Antibody Fv variants against a Pseudomonas DUF1652 protein

The target is a DUF1652 domain-containing protein from Pseudomonas: MNKLTFPGACQMMRWHFHPLGFEASMDAPRSMVARLFDRATGETLLAIAGIPCSTVMAAHDVERIIEAVEDELEAFQPSCAIRRSA

The starting Fv, numbered sequentially along its heavy (H:) and light (L:) chains, is: VH: EVQLVQSGAEVKKPGASVKVSCKASGYTFTFSQIHWVRQAPGQGLEWIGYIFPFRSITTYARKFQGRVTMTADTSTSTVYMELSSLRSEDTAVYYCARQKGFGPLALFYWGQGTLVTVSS VL: DVQVTQSPSSLSASVGDRVTITCRSSQSLIQPNGKNALSWYLHKPGKAPQLLIYEASTRASGVPDRFSGSGSGTDFTLTISSLQPEDFATYYCQQSLDGTLTFGQGTKVEIK

All structures and outcomes here come from computational prediction, not from laboratory measurement.

The first mutant is H:R55N, in CDR-H2, where H:Arg55 forms a salt bridge with the target's Glu43 (target residues carry no prefix). Computed binding goes down against the starting Fv, which remains the baseline, meaning the best design so far. The mutant cannot be placed reliably on the target, but a short, neutral asparagine would be expected to forfeit the charge pairing.

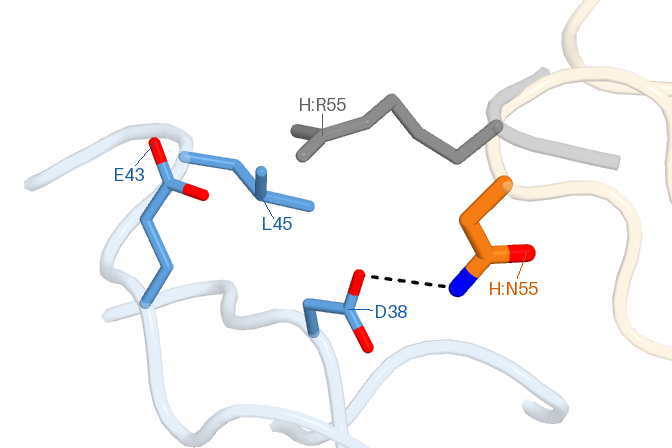
H:R55N near Asp38, Glu43 and Leu45, with the old side chain in gray, the new one in orange and target residues in blue. Each close-up shows one of several predicted models, with close polar atoms joined by dashes; a bond that most other predictions lack is treated as absent in the text.

H:F54Y/L:D98W changes H:Phe54, which rests against Leu20, Leu45 and Gln77, and L:Asp98 in CDR-L3, which grazes Trp15. Computed binding stays about level, and neither substitution is kept. The tyrosine retains Leu20 and Leu45, while the tryptophan finds no lasting partner. Elsewhere, L:Gln31 gains a hydrogen bond to Trp15 and H:Phe102 loses its backbone hydrogen bond to His16, changes that may offset each other.

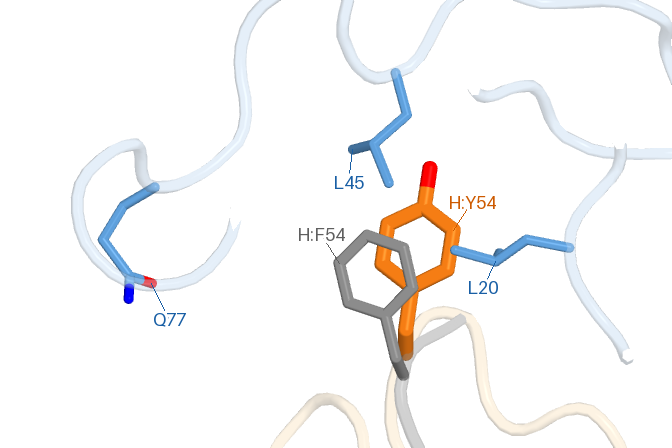
H:F54Y beside Leu20, Leu45 and Gln77.

In H:Y27R/H:F52K, two aromatic residues become positively charged. H:Tyr27 has no stable contact with the target, whereas H:Phe52 lies against Pro19 and Leu20. The pair lowers computed binding and is dropped. No dependable pose emerges. Putting lysine against a nonpolar patch is a plausible cause, though the substitutions are not tested separately.

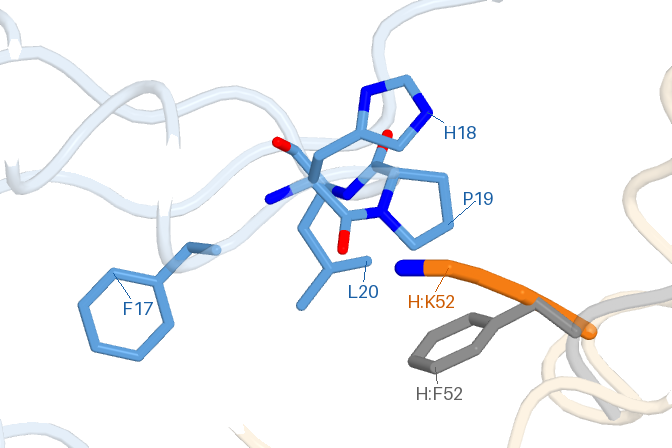
H:F52K, laid onto the baseline's pose, with Phe17, His18, Pro19 and Leu20.

H:G101L adds a side chain in CDR-H3, at a glycine that makes no consistent target contact. Computed binding falls, so the glycine stays. The modelled complex is too uncertain to show why; the loop may need glycine's flexibility or lack room for leucine.

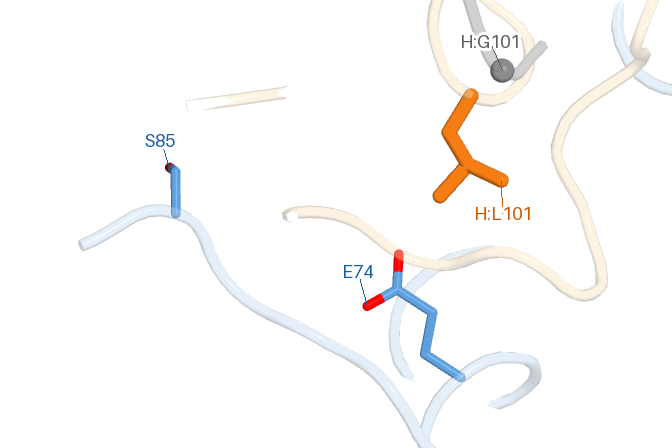
H:G101L with Glu74 and Ser85.

H:Y27I/H:T28Y alters neighbors in CDR-H1, of which only H:Thr28 steadily touches the target, at Ile82. There is little change in computed binding, and the baseline stands. H:Ile27 now meets Ala81 and Arg83, H:Tyr28 meets Ile82 and Arg83, and H:Gln33 reaches Pro19. These gains may be cancelled by H:Phe54 leaving Leu20 and H:Phe102 losing its backbone hydrogen bond to His16.

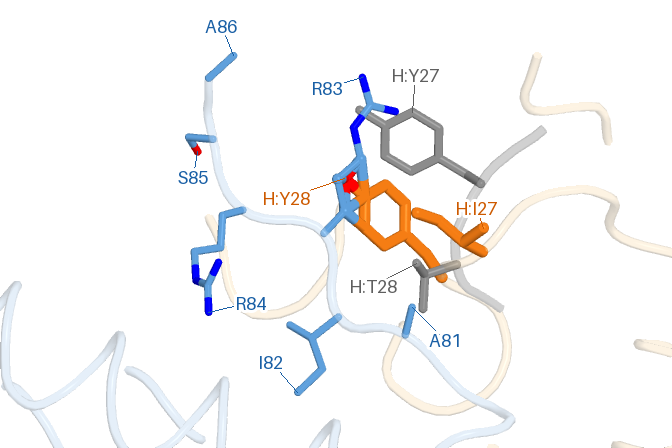
H:Y27I/H:T28Y along the target segment from Ala81 to Ala86.

H:Q33L/H:F54S replaces H:Gln33, which only brushes His18 and Pro19, and the H:Phe54 ring that contacts Leu20, Leu45 and Gln77. Computed binding drops sharply, and the mutant is set aside. It has no trustworthy pose. Since tyrosine is tolerated at H:54, losing the ring is a reasonable suspect, but a contribution from H:Leu33 cannot be excluded.

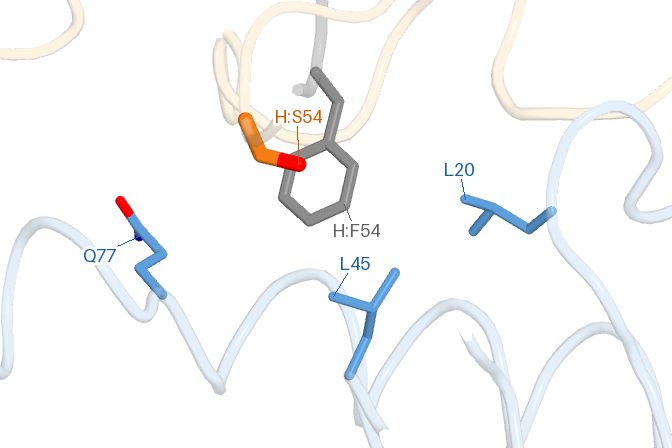
H:F54S with Leu20, Leu45 and Gln77.

L:G99T puts threonine at a CDR-L3 glycine in marginal contact with Trp15 and His18. Computed binding is essentially unchanged, and glycine is retained. The threonine sits against His18 and hydrogen bonds to it, perhaps gaining no more than it costs to strip water from the two partners.

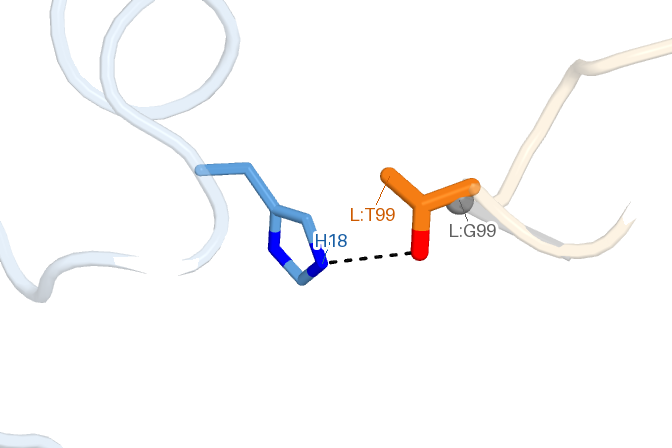
L:G99T beside His18.

Next door, L:D98E lengthens the acidic side chain that skims Trp15. This leaves computed binding about where it was and is not adopted. The glutamate makes only a glancing contact with His18, suggesting that the position is peripheral.

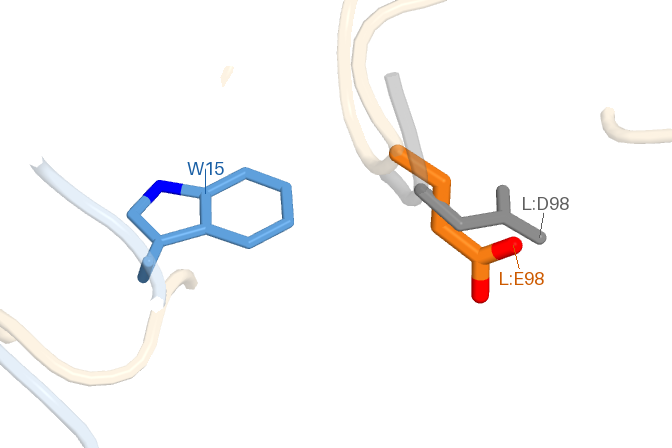
L:D98E with Trp15.

H:T30S removes a methyl group from a CDR-H1 threonine with no regular target partner. Computed binding holds steady, as does the baseline. The serine just reaches Cys80, so neither side chain appears to contribute much.

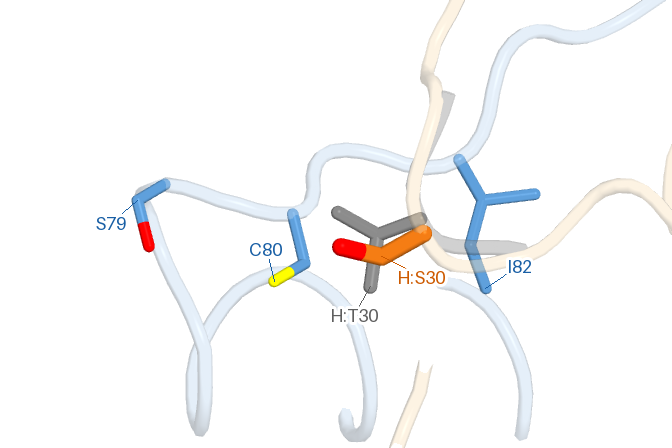
H:T30S near Ser79, Cys80 and Ile82.

H:F31L exchanges the CDR-H1 ring lying on Leu73, Gln77 and Ile82 for a smaller hydrophobic group. The mutant roughly matches the baseline in computed binding and is not carried forward. Leucine contacts Leu73, Glu74 and Gln77, while H:Gln33 picks up Pro19 and H:Phe54 trades Leu20 for Phe76. Nonpolar bulk seems sufficient here, with or without a ring.

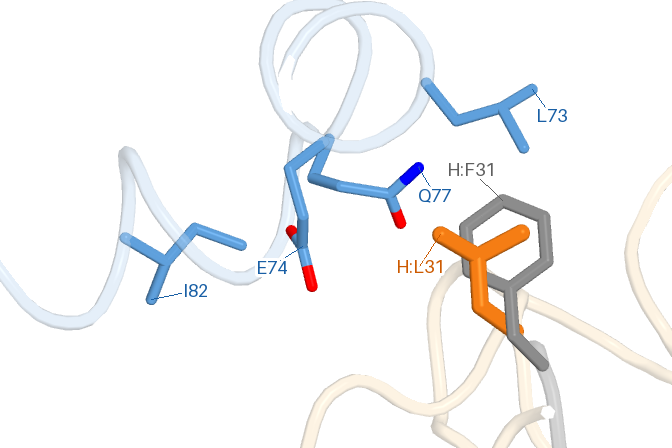
H:F31L among Leu73, Glu74, Gln77 and Ile82.

H:G103R places a long, charged side chain at a CDR-H3 glycine that has no persistent target contact. Computed binding goes up by a large margin, and this mutant becomes the baseline. The arginine lies against Trp15 and His16 and hydrogen bonds to the Trp15 backbone. The pose shifts: L:Asn33 gains Trp15, H:Tyr50 leaves Pro19, L:Pro32 leaves Gln11, and H:Phe102 loses its backbone hydrogen bond to His16. Arginine probably suits this helix end because it can cover aromatic side chains while donating a hydrogen bond to an exposed carbonyl.

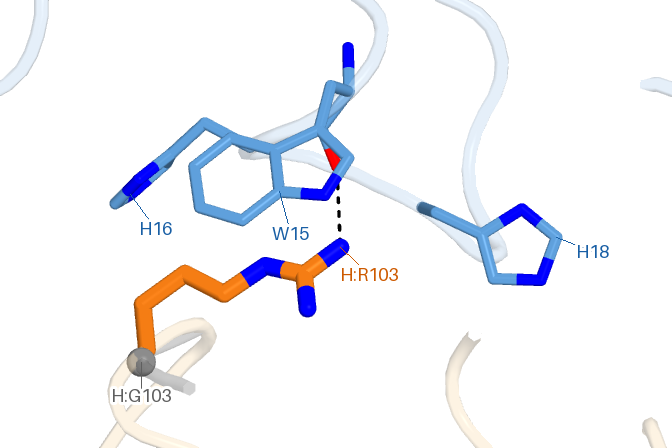
H:G103R with Trp15, His16 and His18.

H:R103N then swaps that arginine, with its hold on Trp15 and His16, for a short amide. The result is a steep fall in computed binding, so arginine stays. Asparagine makes no stable contact, and the pose moves again. H:Phe102 comes away from Phe17, Leu20 and Leu73, although H:Phe31 gains Glu70 and Glu74 and H:Gln33 hydrogen bonds to the His18 backbone. Polarity without arginine's reach and charge appears insufficient.

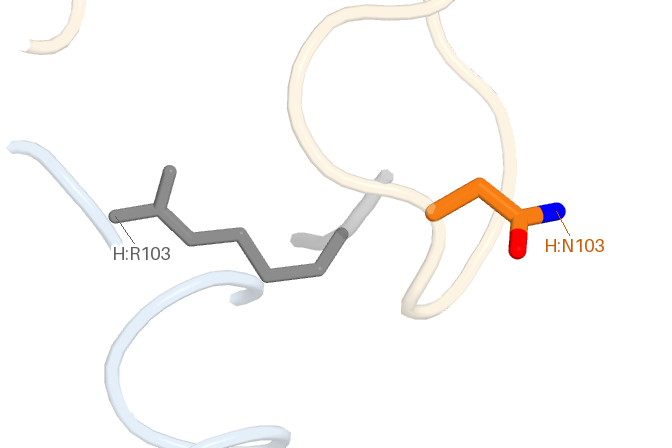
H:R103N, with the old binder laid onto the new pose and no target residue near enough to draw.

H:T28N changes a threonine that, in the current baseline, only grazes Gln77. Computed binding rises, and the substitution joins the baseline. H:Asn28 hydrogen bonds to the backbone of Leu73, Glu74 and Phe76; it also rests against Glu74 and bonds to it through its own backbone. The amide likely caps the end of this target helix, which seems to outweigh the loss of the salt bridge between H:Arg55 and Glu43.

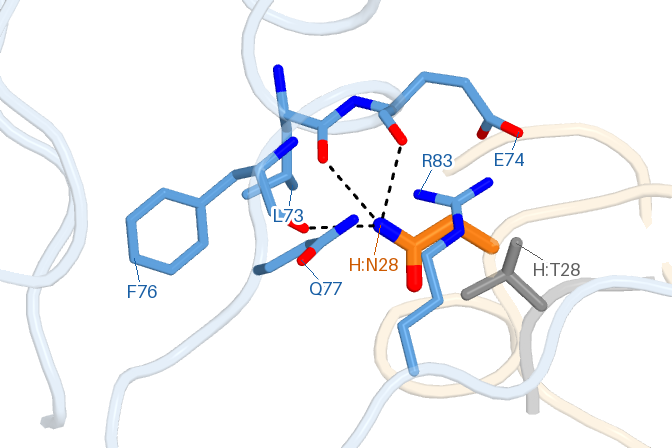
H:T28N with Leu73, Glu74, Phe76, Gln77 and Arg83.

H:F54Y/L:I30V adds a hydroxyl to H:Phe54, now against Leu20, Asp38 and Leu45, and trims L:Ile30, a CDR-L1 residue without a steady partner. No clear change in computed binding follows, and the pair is not kept. Tyrosine preserves the ring's contacts and adds a hydrogen bond to Asp38, while valine stays off the target. The extra bond apparently adds little in this combination.

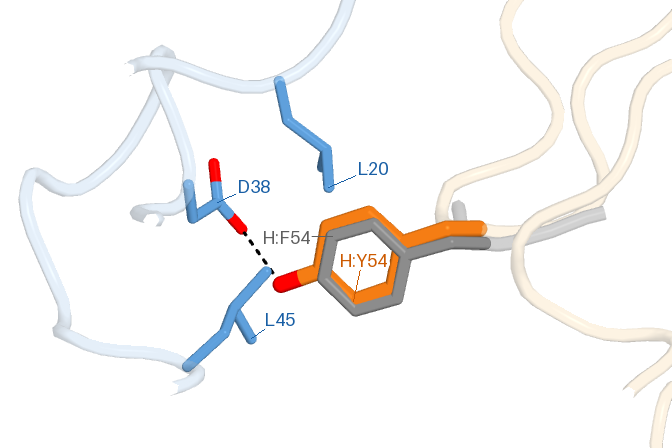
H:F54Y beside Leu20, Asp38 and Leu45.

H:F54Y/H:F102M combines the same tyrosine substitution with one in CDR-H3, where H:Phe102 sits among His16, Phe17, Leu20, Glu70 and Leu73. Computed binding goes up, and both enter the baseline. H:Tyr54 again hydrogen bonds to Asp38. H:Met102 keeps the phenylalanine's partners and adds a backbone hydrogen bond to Glu70, and H:Arg103 gains one to the His16 backbone. Flexible methionine may let the loop settle more closely. The earlier neutral mutants containing H:Tyr54 point toward methionine as the cause, but it is never tested alone, so the gain belongs to the pair.

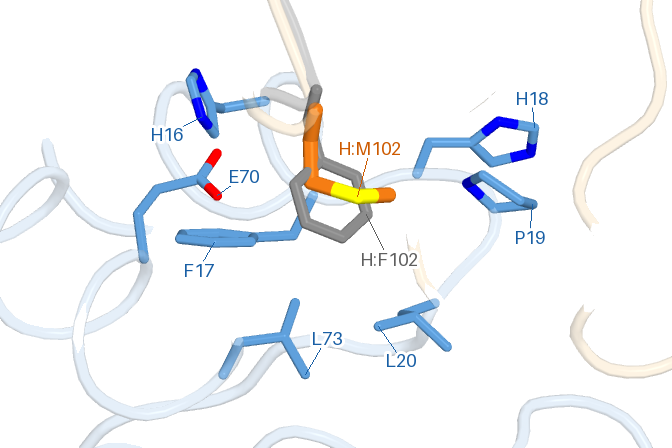
H:F102M amid the target stretch from His16 to Leu20, plus Glu70 and Leu73.

H:R103S shortens the arginine that contacts Trp15 and His16 and now bonds to the backbone of both. Computed binding goes far down, and arginine is retained. Serine touches His16 but loses Trp15 and the hydrogen bonds, and H:Met102 slips off Leu73. Like glycine and asparagine, it is probably too small to span this surface.

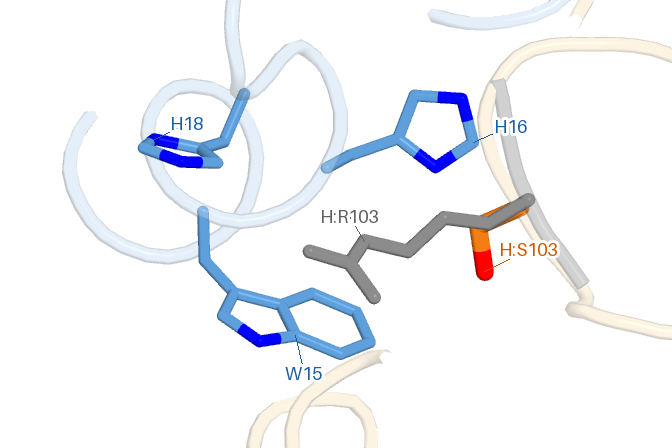
H:R103S with Trp15, His16 and His18.

L:N33L puts a nonpolar residue in place of the CDR-L1 asparagine that lies against Met12 and Trp15. Computed binding comes out about the same, leaving the baseline in place. Leucine keeps Met12 and exchanges Trp15 for Ala59 and Val62. Meanwhile H:Met102 loses Leu73 and H:Arg103 loses its bond to the His16 backbone, possibly cancelling any benefit.

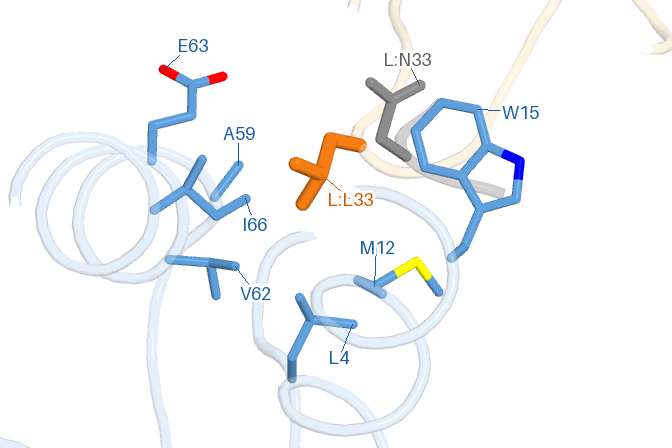
L:N33L with nearby target residues including Met12, Trp15, Ala59 and Val62.

The best design overall carries H:T28N/H:F54Y/H:F102M/H:G103R. Its computed binding is far above that of the starting Fv, and its interface is predicted with confidence.

Its sequence is: VH: EVQLVQSGAEVKKPGASVKVSCKASGYNFTFSQIHWVRQAPGQGLEWIGYIFPYRSITTYARKFQGRVTMTADTSTSTVYMELSSLRSEDTAVYYCARQKGMRPLALFYWGQGTLVTVSS VL: DVQVTQSPSSLSASVGDRVTITCRSSQSLIQPNGKNALSWYLHKPGKAPQLLIYEASTRASGVPDRFSGSGSGTDFTLTISSLQPEDFATYYCQQSLDGTLTFGQGTKVEIK

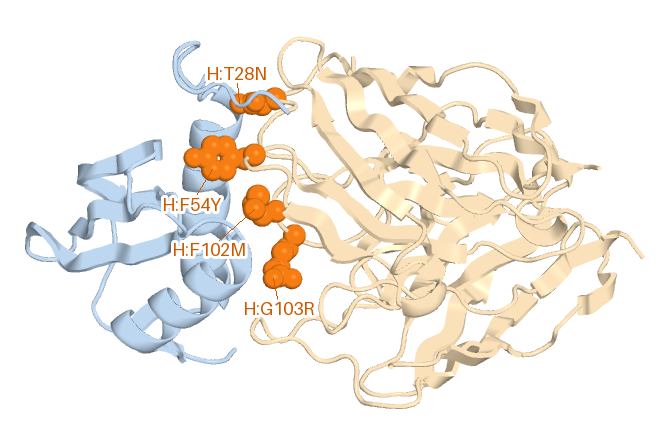
The whole final complex, with the target in pale blue, the binder in pale orange and side chains that differ from the start as orange spheres.

For this target, the predictions favor a binder that hydrogen bonds to the backbone at two helix ends and covers the nonpolar surface between them. The clearest preference is for arginine at H:103, against Trp15 and His16, where glycine, asparagine and serine all fare far worse. At the other helix end, asparagine at H:28 is favored, bonding to the backbone of Leu73, Glu74 and Phe76.

Between and beside these anchors, the models favor hydrophobic side chains. H:102 fills the space by Phe17, Leu20 and Leu73, and an aromatic ring at H:54 covers Leu20 and Leu45, with H:Met102 and H:Tyr54 the best combination tried. H:Phe52 and H:Ile57 cover Pro19, and either phenylalanine or leucine serves at H:31 against Leu73. In the final model, H:Arg55 pairs with Asp38 and L:Lys35 with Glu63, while L:Gln31, L:Pro32 and L:Asn33 gather around Trp15.

The predictions argue against shortening H:Arg103, replacing H:Arg55 with a short neutral residue or adding bulk at H:Gly101. Lysine at H:52 and serine at H:54 also look unfavorable, though that evidence comes from double mutants. Added contacts at the edges, whether from the light chain or toward the target's C-terminal tail, bring no clear gain in predicted binding, so the models favor preserving the heavy chain's backbone hydrogen bonds and central packing first.